The target is a toxin from Bifidobacterium, possibly just one domain of it. The site is an arginine-rich surface where a short helix near the N-terminus lies beside a pair of strands, and the binder is a nanobody.

Target sequence: MRFAPSAFRHGYTRQEAIYAIAHSVGDDQQGDDPEVRIYVGHPRAGSLDDDWLEVGCRERTHEVVIFHVMRLSDNWSYLLCQDREEKS

Starting nanobody: QVQLVEYGGGSVQAGGYLRLSCVASGSISSLKFMGWYRQAPGKERELVASIESDGTIGYADSVKGRFTISRDNAKNTVYLQMNSLKPEDTAVYYCAAEADGYGDDDYWGQGTQVTVSS

Folding the sequences together gives this model.
């Protein structure tokens, strides 16, 4: 797993991004690019209920590149609900 | 493909100055994002200064007012002027760039050591 320079733009750590992916509550493809996914999750164990990150990854056969880590935006907030329904 | 090489690292006394250069093997005018990062032993790599294709410049709070990022497209070079250096600025400094910011084309230099003695 590799971090692109842009992953550090908003001051989140690598550990916060990794935790959010590993314990994500939802994920979806970004647009029409099958390699690009957005994950939504908390930055750490014990996070406040509303403390959500969105994490952007390019997922290739041989590598995963994290290129985007920021506070959850309205564009991806549907992942808080949709993923729970899919699991049921 | 772009290759990045850092120059200008070295040892200085606290209160001194250094200027780092990052020379690219290809045109930097098409790159969306370029920046300087640093990593001290046992610590996370952190963004120090950034410059985007639209002219937006950002700095870490710890370096604001002391460091200045600039670019020279004709020389394919990005600079970091570091003034009023402190021992806590000691780190390996890396140049980095991205073509589009979606993890497709990103580049890191090998790094240059900066050591600030009290």
């Amino acid at each position: 797993m590799r971090f692109a320079p842009s992953a550090f733009r908003h001051g989140y750590t690598r550990q916060e991004a990794i935790y959010a992916i590993a314990h994500s509550v939802g994920d979806d493809q970004q647009g029409d690019d099958p390699e690009v996914r957005i994950y939504v999750g908390h930055p750490r164990a014990g996070s406040l209920d509303d403390d959500w990150l969105e994490v952007g990854c390019r997922e290739r056969t041989h590598e995963v590149v994290i290129f985007h880590v920021m506070r959850l935006s309205d564009n991806w907030s549907y992942l808080l609900c949709q993923d729970r329904e899919e699991k049921s | 493909q772009v290759q990045l090489v850092e120059y200008g690292g070295g040892s200085v006394q606290a209160g001194g100055y250094l200027r780092l250069s990052c020379v690219a093997s290809g045109s930097i005018s098409s790159l969306k994002f370029m920046g300087w990062y640093r990593q001290a032993p046992g610590k996370e790599r952190e963004l120090v200064a950034s410059i985007e294709s639209d002219g937006t410049i950002g700095y870490a709070d710890s370096v604001k007012g002391r460091f200045t990022i600039s670019r020279d497209n004709a020389k394919n070079t990005v600079y970091l002027q570091m003034n009023s250096l402190k021992p806590e600025d000691t780190a390996v400094y890396y140049c980095a760039a991205e073509a589009d910011g979606y993890g497709d084309d990103d580049y890191w230099g090998q790094g240059t050591q900066v050591t600030v003695s009290s």

Numbering runs sequentially along each chain, without an antibody scheme. All structures and binding effects here are computed estimates, and only experiments could confirm them.

At the start, the binder's F33, Y37, A96 and W108 gather around target P5. Binder E98 hydrogen-bonds to target S6, while binder E52, D104 and D106 form salt bridges with target R9, R60 and R2, respectively. Substitutions are always in the binder, and each variant is compared with its parent, the best design so far.

Is F33R/D104T/D106V an upgrade?

Prediction: No, a downgrade. The variant has no reliable modelled pose. In the parent, F33 in CDR1 rests against target P5 and R9, and the CDR3 aspartates pair with target R60 and R2. Removing those acids while adding an arginine plausibly suits this positive surface poorly, though the effects cannot be separated.

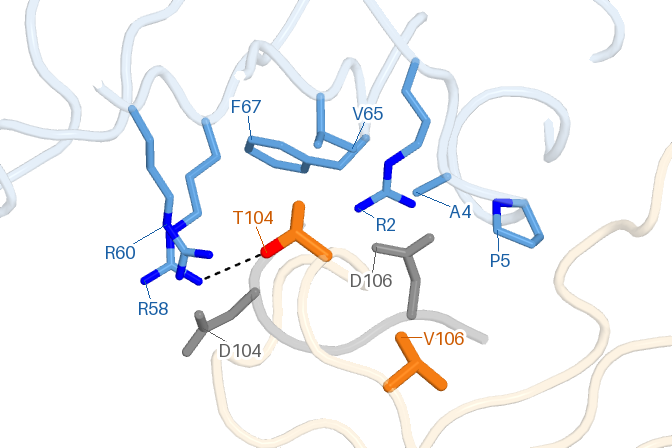
D104T and D106V near target R2, P5, R58 and R60, with old side chains gray, new ones orange and target residues blue. In every panel, a dashed line is a polar contact in that particular model; some don't hold up in repeat predictions, and the text doesn't count them.

What consequence does G103N have for binding?

Prediction: Binding becomes weaker. G103 in CDR3 only grazes target R58, R60, V65 and F67, and with asparagine no dependable pose emerges. The loop may need glycine's small size or backbone freedom.

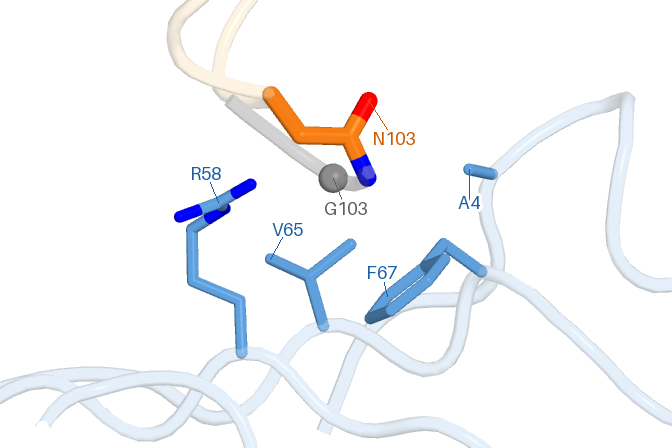
G103N with target A4, R58, V65 and F67.

Will the target be bound less tightly after A96V/D106W?

Prediction: No, much more tightly. At the base of CDR3, V96 touches target P5 as alanine did. W106 gives up the salt bridge to target R2 but lies against R2, A4, P5 and V65, and binder F33 gains contact with target S6. Covering this largely nonpolar patch may be worth more than the ion pair, although valine could contribute too. Both substitutions are carried forward.

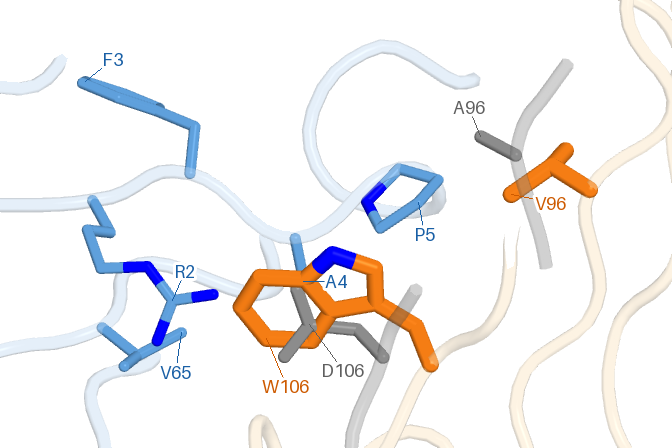
A96V and D106W with target R2, A4, P5 and V65.

Is it true, as a colleague thinks, that Y102D binds more poorly than the parent?

Prediction: No, it binds more strongly. This CDR3 position keeps its backbone hydrogen bond to target R58 and its contact with F67. Aspartate loses tyrosine's contact with target Q30 and adds a salt bridge to R58, despite sitting near the like-charged target D33. Either the new charge or the removal of a bulky ring could help. This variant becomes the parent.

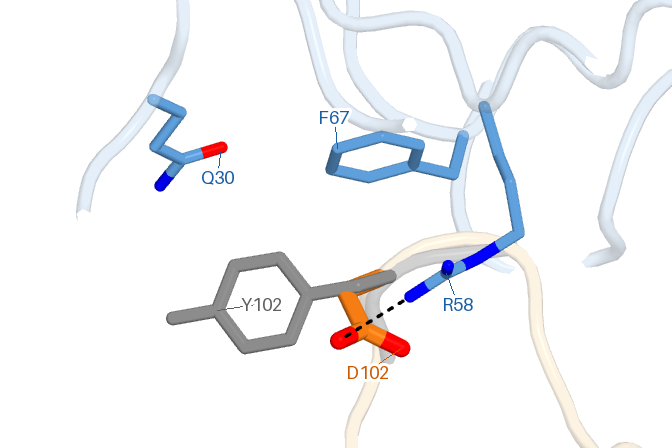
Y102D with target Q30, R58 and F67.

Is G103Y/D104W expected to keep, gain or lose binding?

Prediction: It is likely to lose binding. Y103 leans on target R58, while W104 spreads over R58, E59, R60, E63 and V65 and makes a backbone hydrogen bond to R2. However, the salt bridge to target R60 disappears, binder D102 loses its backbone bond to target R58, and binder F33 leaves target R9. The added bulk seems to displace existing interactions.

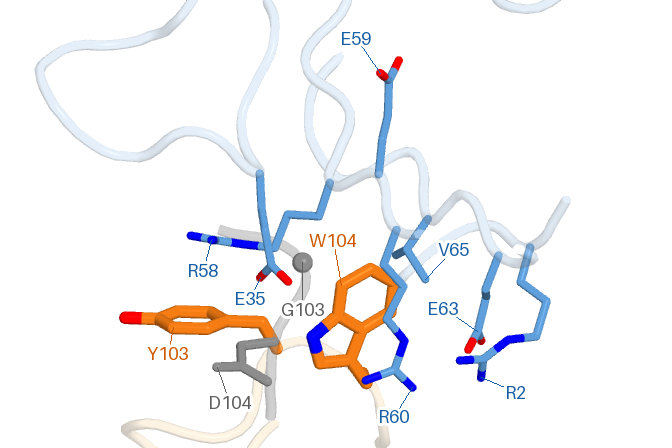
G103Y and D104W with target R2, R58, R60, E63 and V65.

Which word fits the binding of F33L/D102T, stronger or weaker?

Prediction: Weaker. L33 still reaches target S6 and R9 but misses P5. T102 retains the backbone bond and the contact with target F67, and replaces the salt bridge to R58 with a hydrogen bond. Either change could account for the decline.

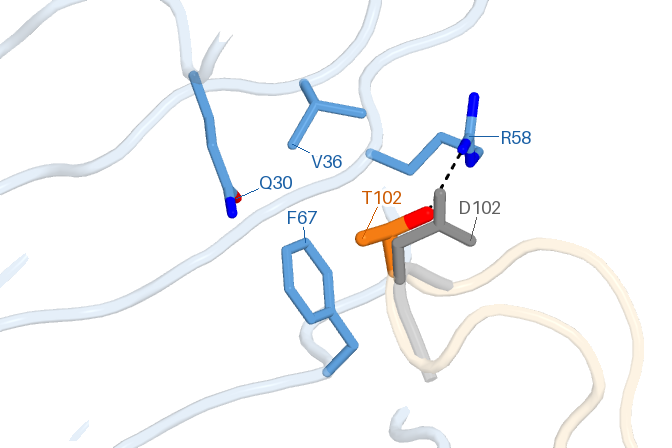
D102T with target Q30, V36, R58 and F67.

Is D102L an upgrade?

Prediction: No, more of a sidegrade. Leucine keeps the backbone bond to target R58 and the contact with F67. It loses the salt bridge but also the repulsion from target D33, and binder D100 now pairs with target R58, which may compensate. Position 102 apparently need not be acidic, but the parent keeps its aspartate.

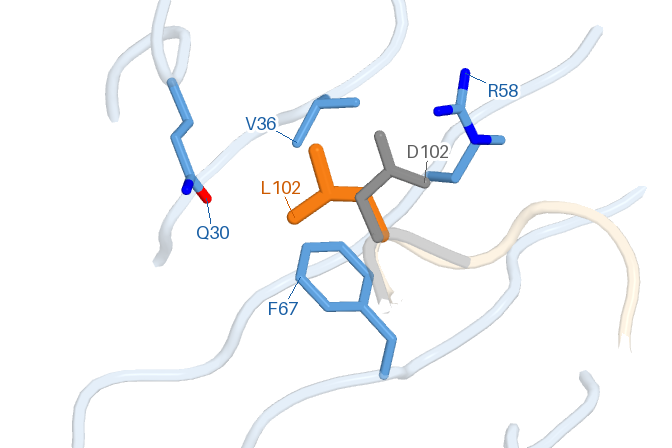
D102L with target Q30, V36, R58 and F67.

What does F33M do to binding?

Prediction: Binding becomes weaker. Methionine maintains contact with target P5 and S6 but not R9. A flexible chain probably cannot replace a flat ring that spans these residues and can lie along an arginine.

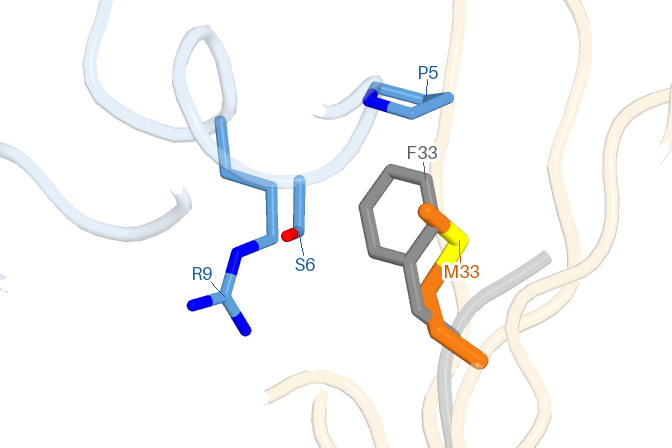
F33M with target P5, S6 and R9.

Will the target be held less tightly after F33K?

Prediction: Yes, far less tightly. No trustworthy pose is found. Lysine removes the ring that meets target P5, S6 and R9, and would put a positive charge beside that arginine, a likely source of repulsion.

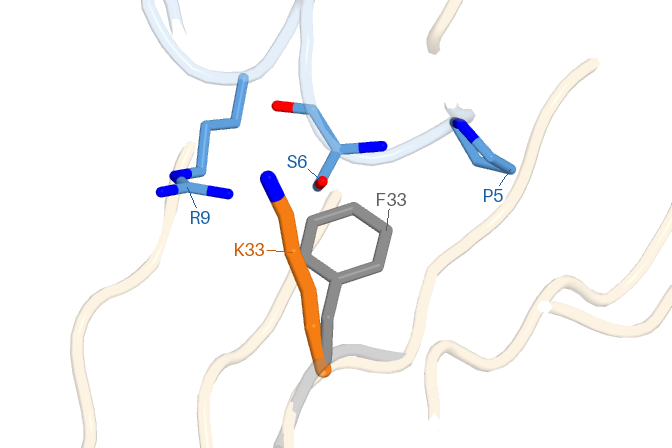
F33K laid onto the parent's pose, with target P5, S6 and R9.

A colleague suspects that E98D/D105T/W106D binds more poorly than the parent; is that so?

Prediction: Yes, it binds more poorly. Within CDR3, D98 preserves glutamate's hydrogen bonds to target S6, and position 105 has no lasting target contact before or after. D106 restores the salt bridge to target R2 and still touches P5, but leaves A4 and V65. Losing tryptophan is the likeliest cause, though it is not tested alone.

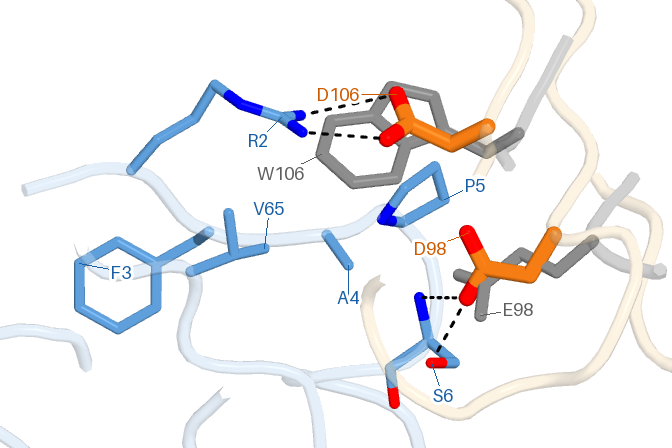
E98D and W106D with target R2, A4, P5, S6 and V65.

Should we expect G103R to keep, gain or lose binding?

Prediction: It is likely to lose binding. Arginine only brushes target R60, and the contacts around it shift. Binder D102 gains a backbone bond to target R60, and binder D104 pairs with target R58 while approaching the like-charged E63. Farther away, binder F33 loses target R9 and framework L47 loses target F8. A side chain here seems to disturb the wider fit.

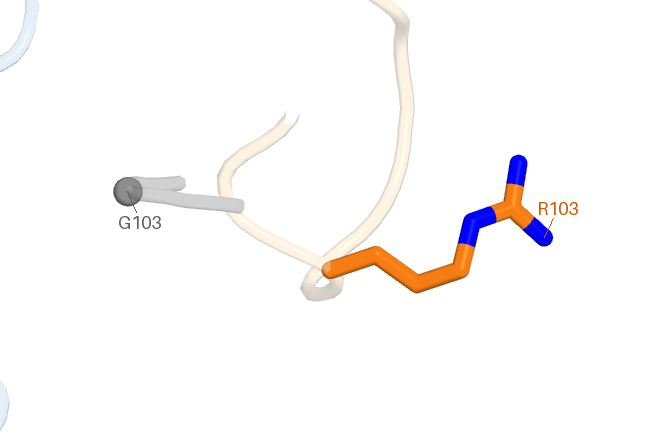
G103R with the parent binder laid onto the new pose, and no target residue near enough to be drawn.

Is binding stronger or weaker with G58F/G101F/D104Q?

Prediction: Stronger. In CDR2, binder position 58 goes from no stable contact to resting against target R9 and G11. In CDR3, F101 settles against target S6 and R9, where glycine made only glancing contact with S6 and F67. Q104 stays against target R58 without the salt bridge to R60. Binder D102 also loses its salt bridge and its closeness to target D33, and binder E98 leaves target P5. Rings around R9 may outweigh the lost ion pairs, but no substitution is isolated. All three are carried forward.

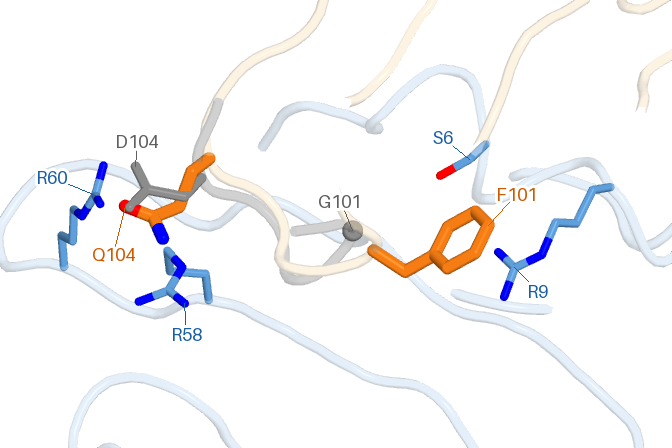
G101F and D104Q with target S6, R9, R58 and R60.

Is F33I an upgrade?

Prediction: No, a large downgrade. Isoleucine touches target R9 but loses P5 and S6. Being hydrophobic is apparently not enough here, and the branched side chain seems unable to match the ring's reach.

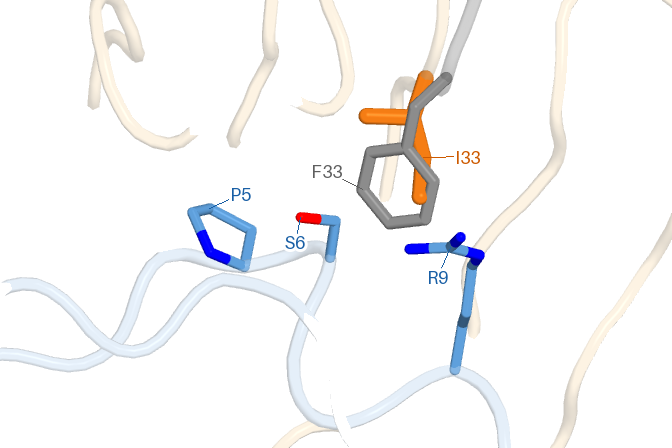
F33I with target P5, S6 and R9.

What consequence does S50E/G103V/W106V have for binding?

Prediction: Binding becomes much weaker. The variant yields no convincing pose, so its contacts are unknown. In the parent, S50 in CDR2 just skims target R9, G103 lies close to target R58, V65 and F67, and W106 covers target R2, A4, P5 and V65. Replacing the glycine and shrinking the tryptophan are both plausible causes, and the glutamate cannot be judged separately.

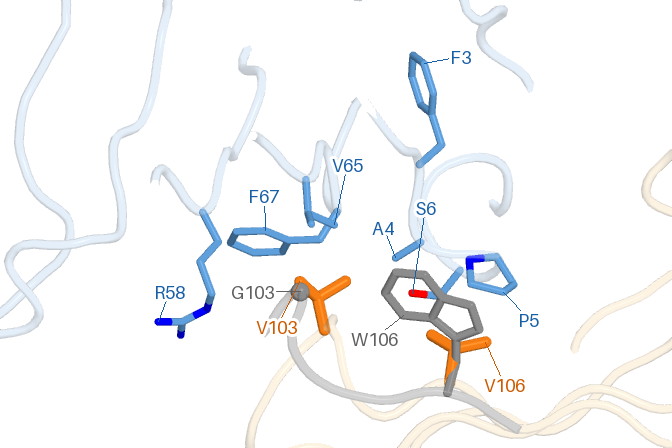
G103V and W106V laid onto the parent's pose, with target A4, P5, R58, V65 and F67.

Will the target be bound less tightly after F58D/F101A/G103Q?

Prediction: Yes, far less tightly. Binder D58 hardly reaches target R9 and H10. A101 gives up target S6 and R9, though its backbone bonds to target R58, and Q103 makes no steady contact. Binder D102 loses its backbone bond to target R58, and framework E44 loses a salt bridge to target R14. Removing the rings and replacing the glycine may each contribute.

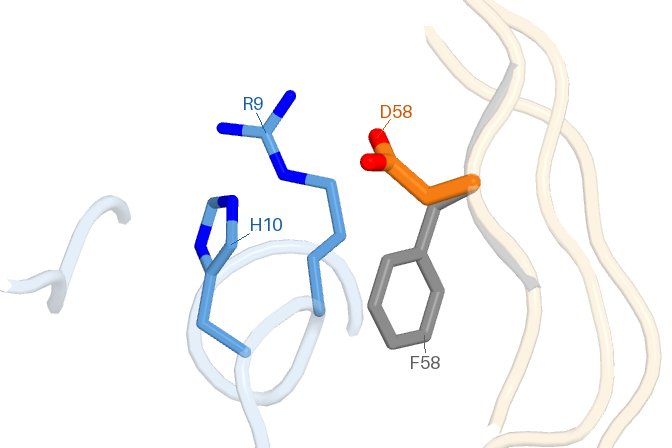
F58D with the parent binder laid onto the new pose, beside target R9 and H10.

Is a colleague right to think that D102Y binds more poorly than the parent?

Prediction: Yes, much more poorly. Tyrosine keeps the backbone bond to target R58 and adds contact with F67. Elsewhere, binder E98 regains target P5, while binder E44 loses its salt bridge to target R14. These contacts do not readily explain so large a drop, but the direction agrees with the earlier predicted gain from Y102D.

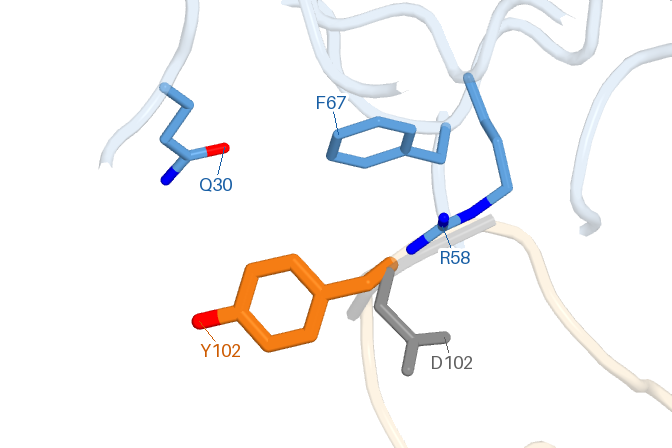
D102Y with target Q30, R58 and F67.

The best design overall is G58F/A96V/G101F/Y102D/D104Q/D106W. It has a confidently modelled interface and is predicted to bind far better than the starting nanobody.

Final sequence: QVQLVEYGGGSVQAGGYLRLSCVASGSISSLKFMGWYRQAPGKERELVASIESDGTIFYADSVKGRFTISRDNAKNTVYLQMNSLKPEDTAVYYCVAEADFDGQDWYWGQGTQVTVSS

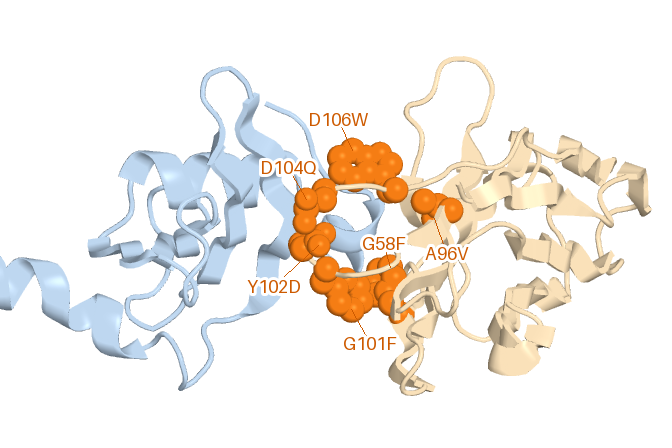
The final complex, with the target pale blue, the binder pale orange and the side chains that differ from the start as orange spheres.

The predictions favor a binder that surrounds target P5, S6 and R9 with aromatic and nonpolar side chains. Phenylalanine at binder position 33 spans these residues and outperforms every single replacement tried. Binder Y37, V96 and W108 enclose target P5, and W106 extends the cover to target R2, A4 and V65. Binder F58 and F101 flank target R9, although their support, like that for V96 and W106, comes from combined substitutions.

The favored design also keeps polar anchors: binder E52 pairs with target R9, binder E44 with target R14, and binder Y37 and E98 hydrogen-bond to target P5 and S6, respectively. Binder position 102 bonds to target R58 through its backbone and does better with aspartate than tyrosine, with leucine comparable to aspartate where tested. Position 103 is best left as glycine. The predictions argue against positive charge at binder positions 33 and 103, and against assuming that every target arginine needs an acid, since salt bridges to R2 and R60 are both given up in variants that improve.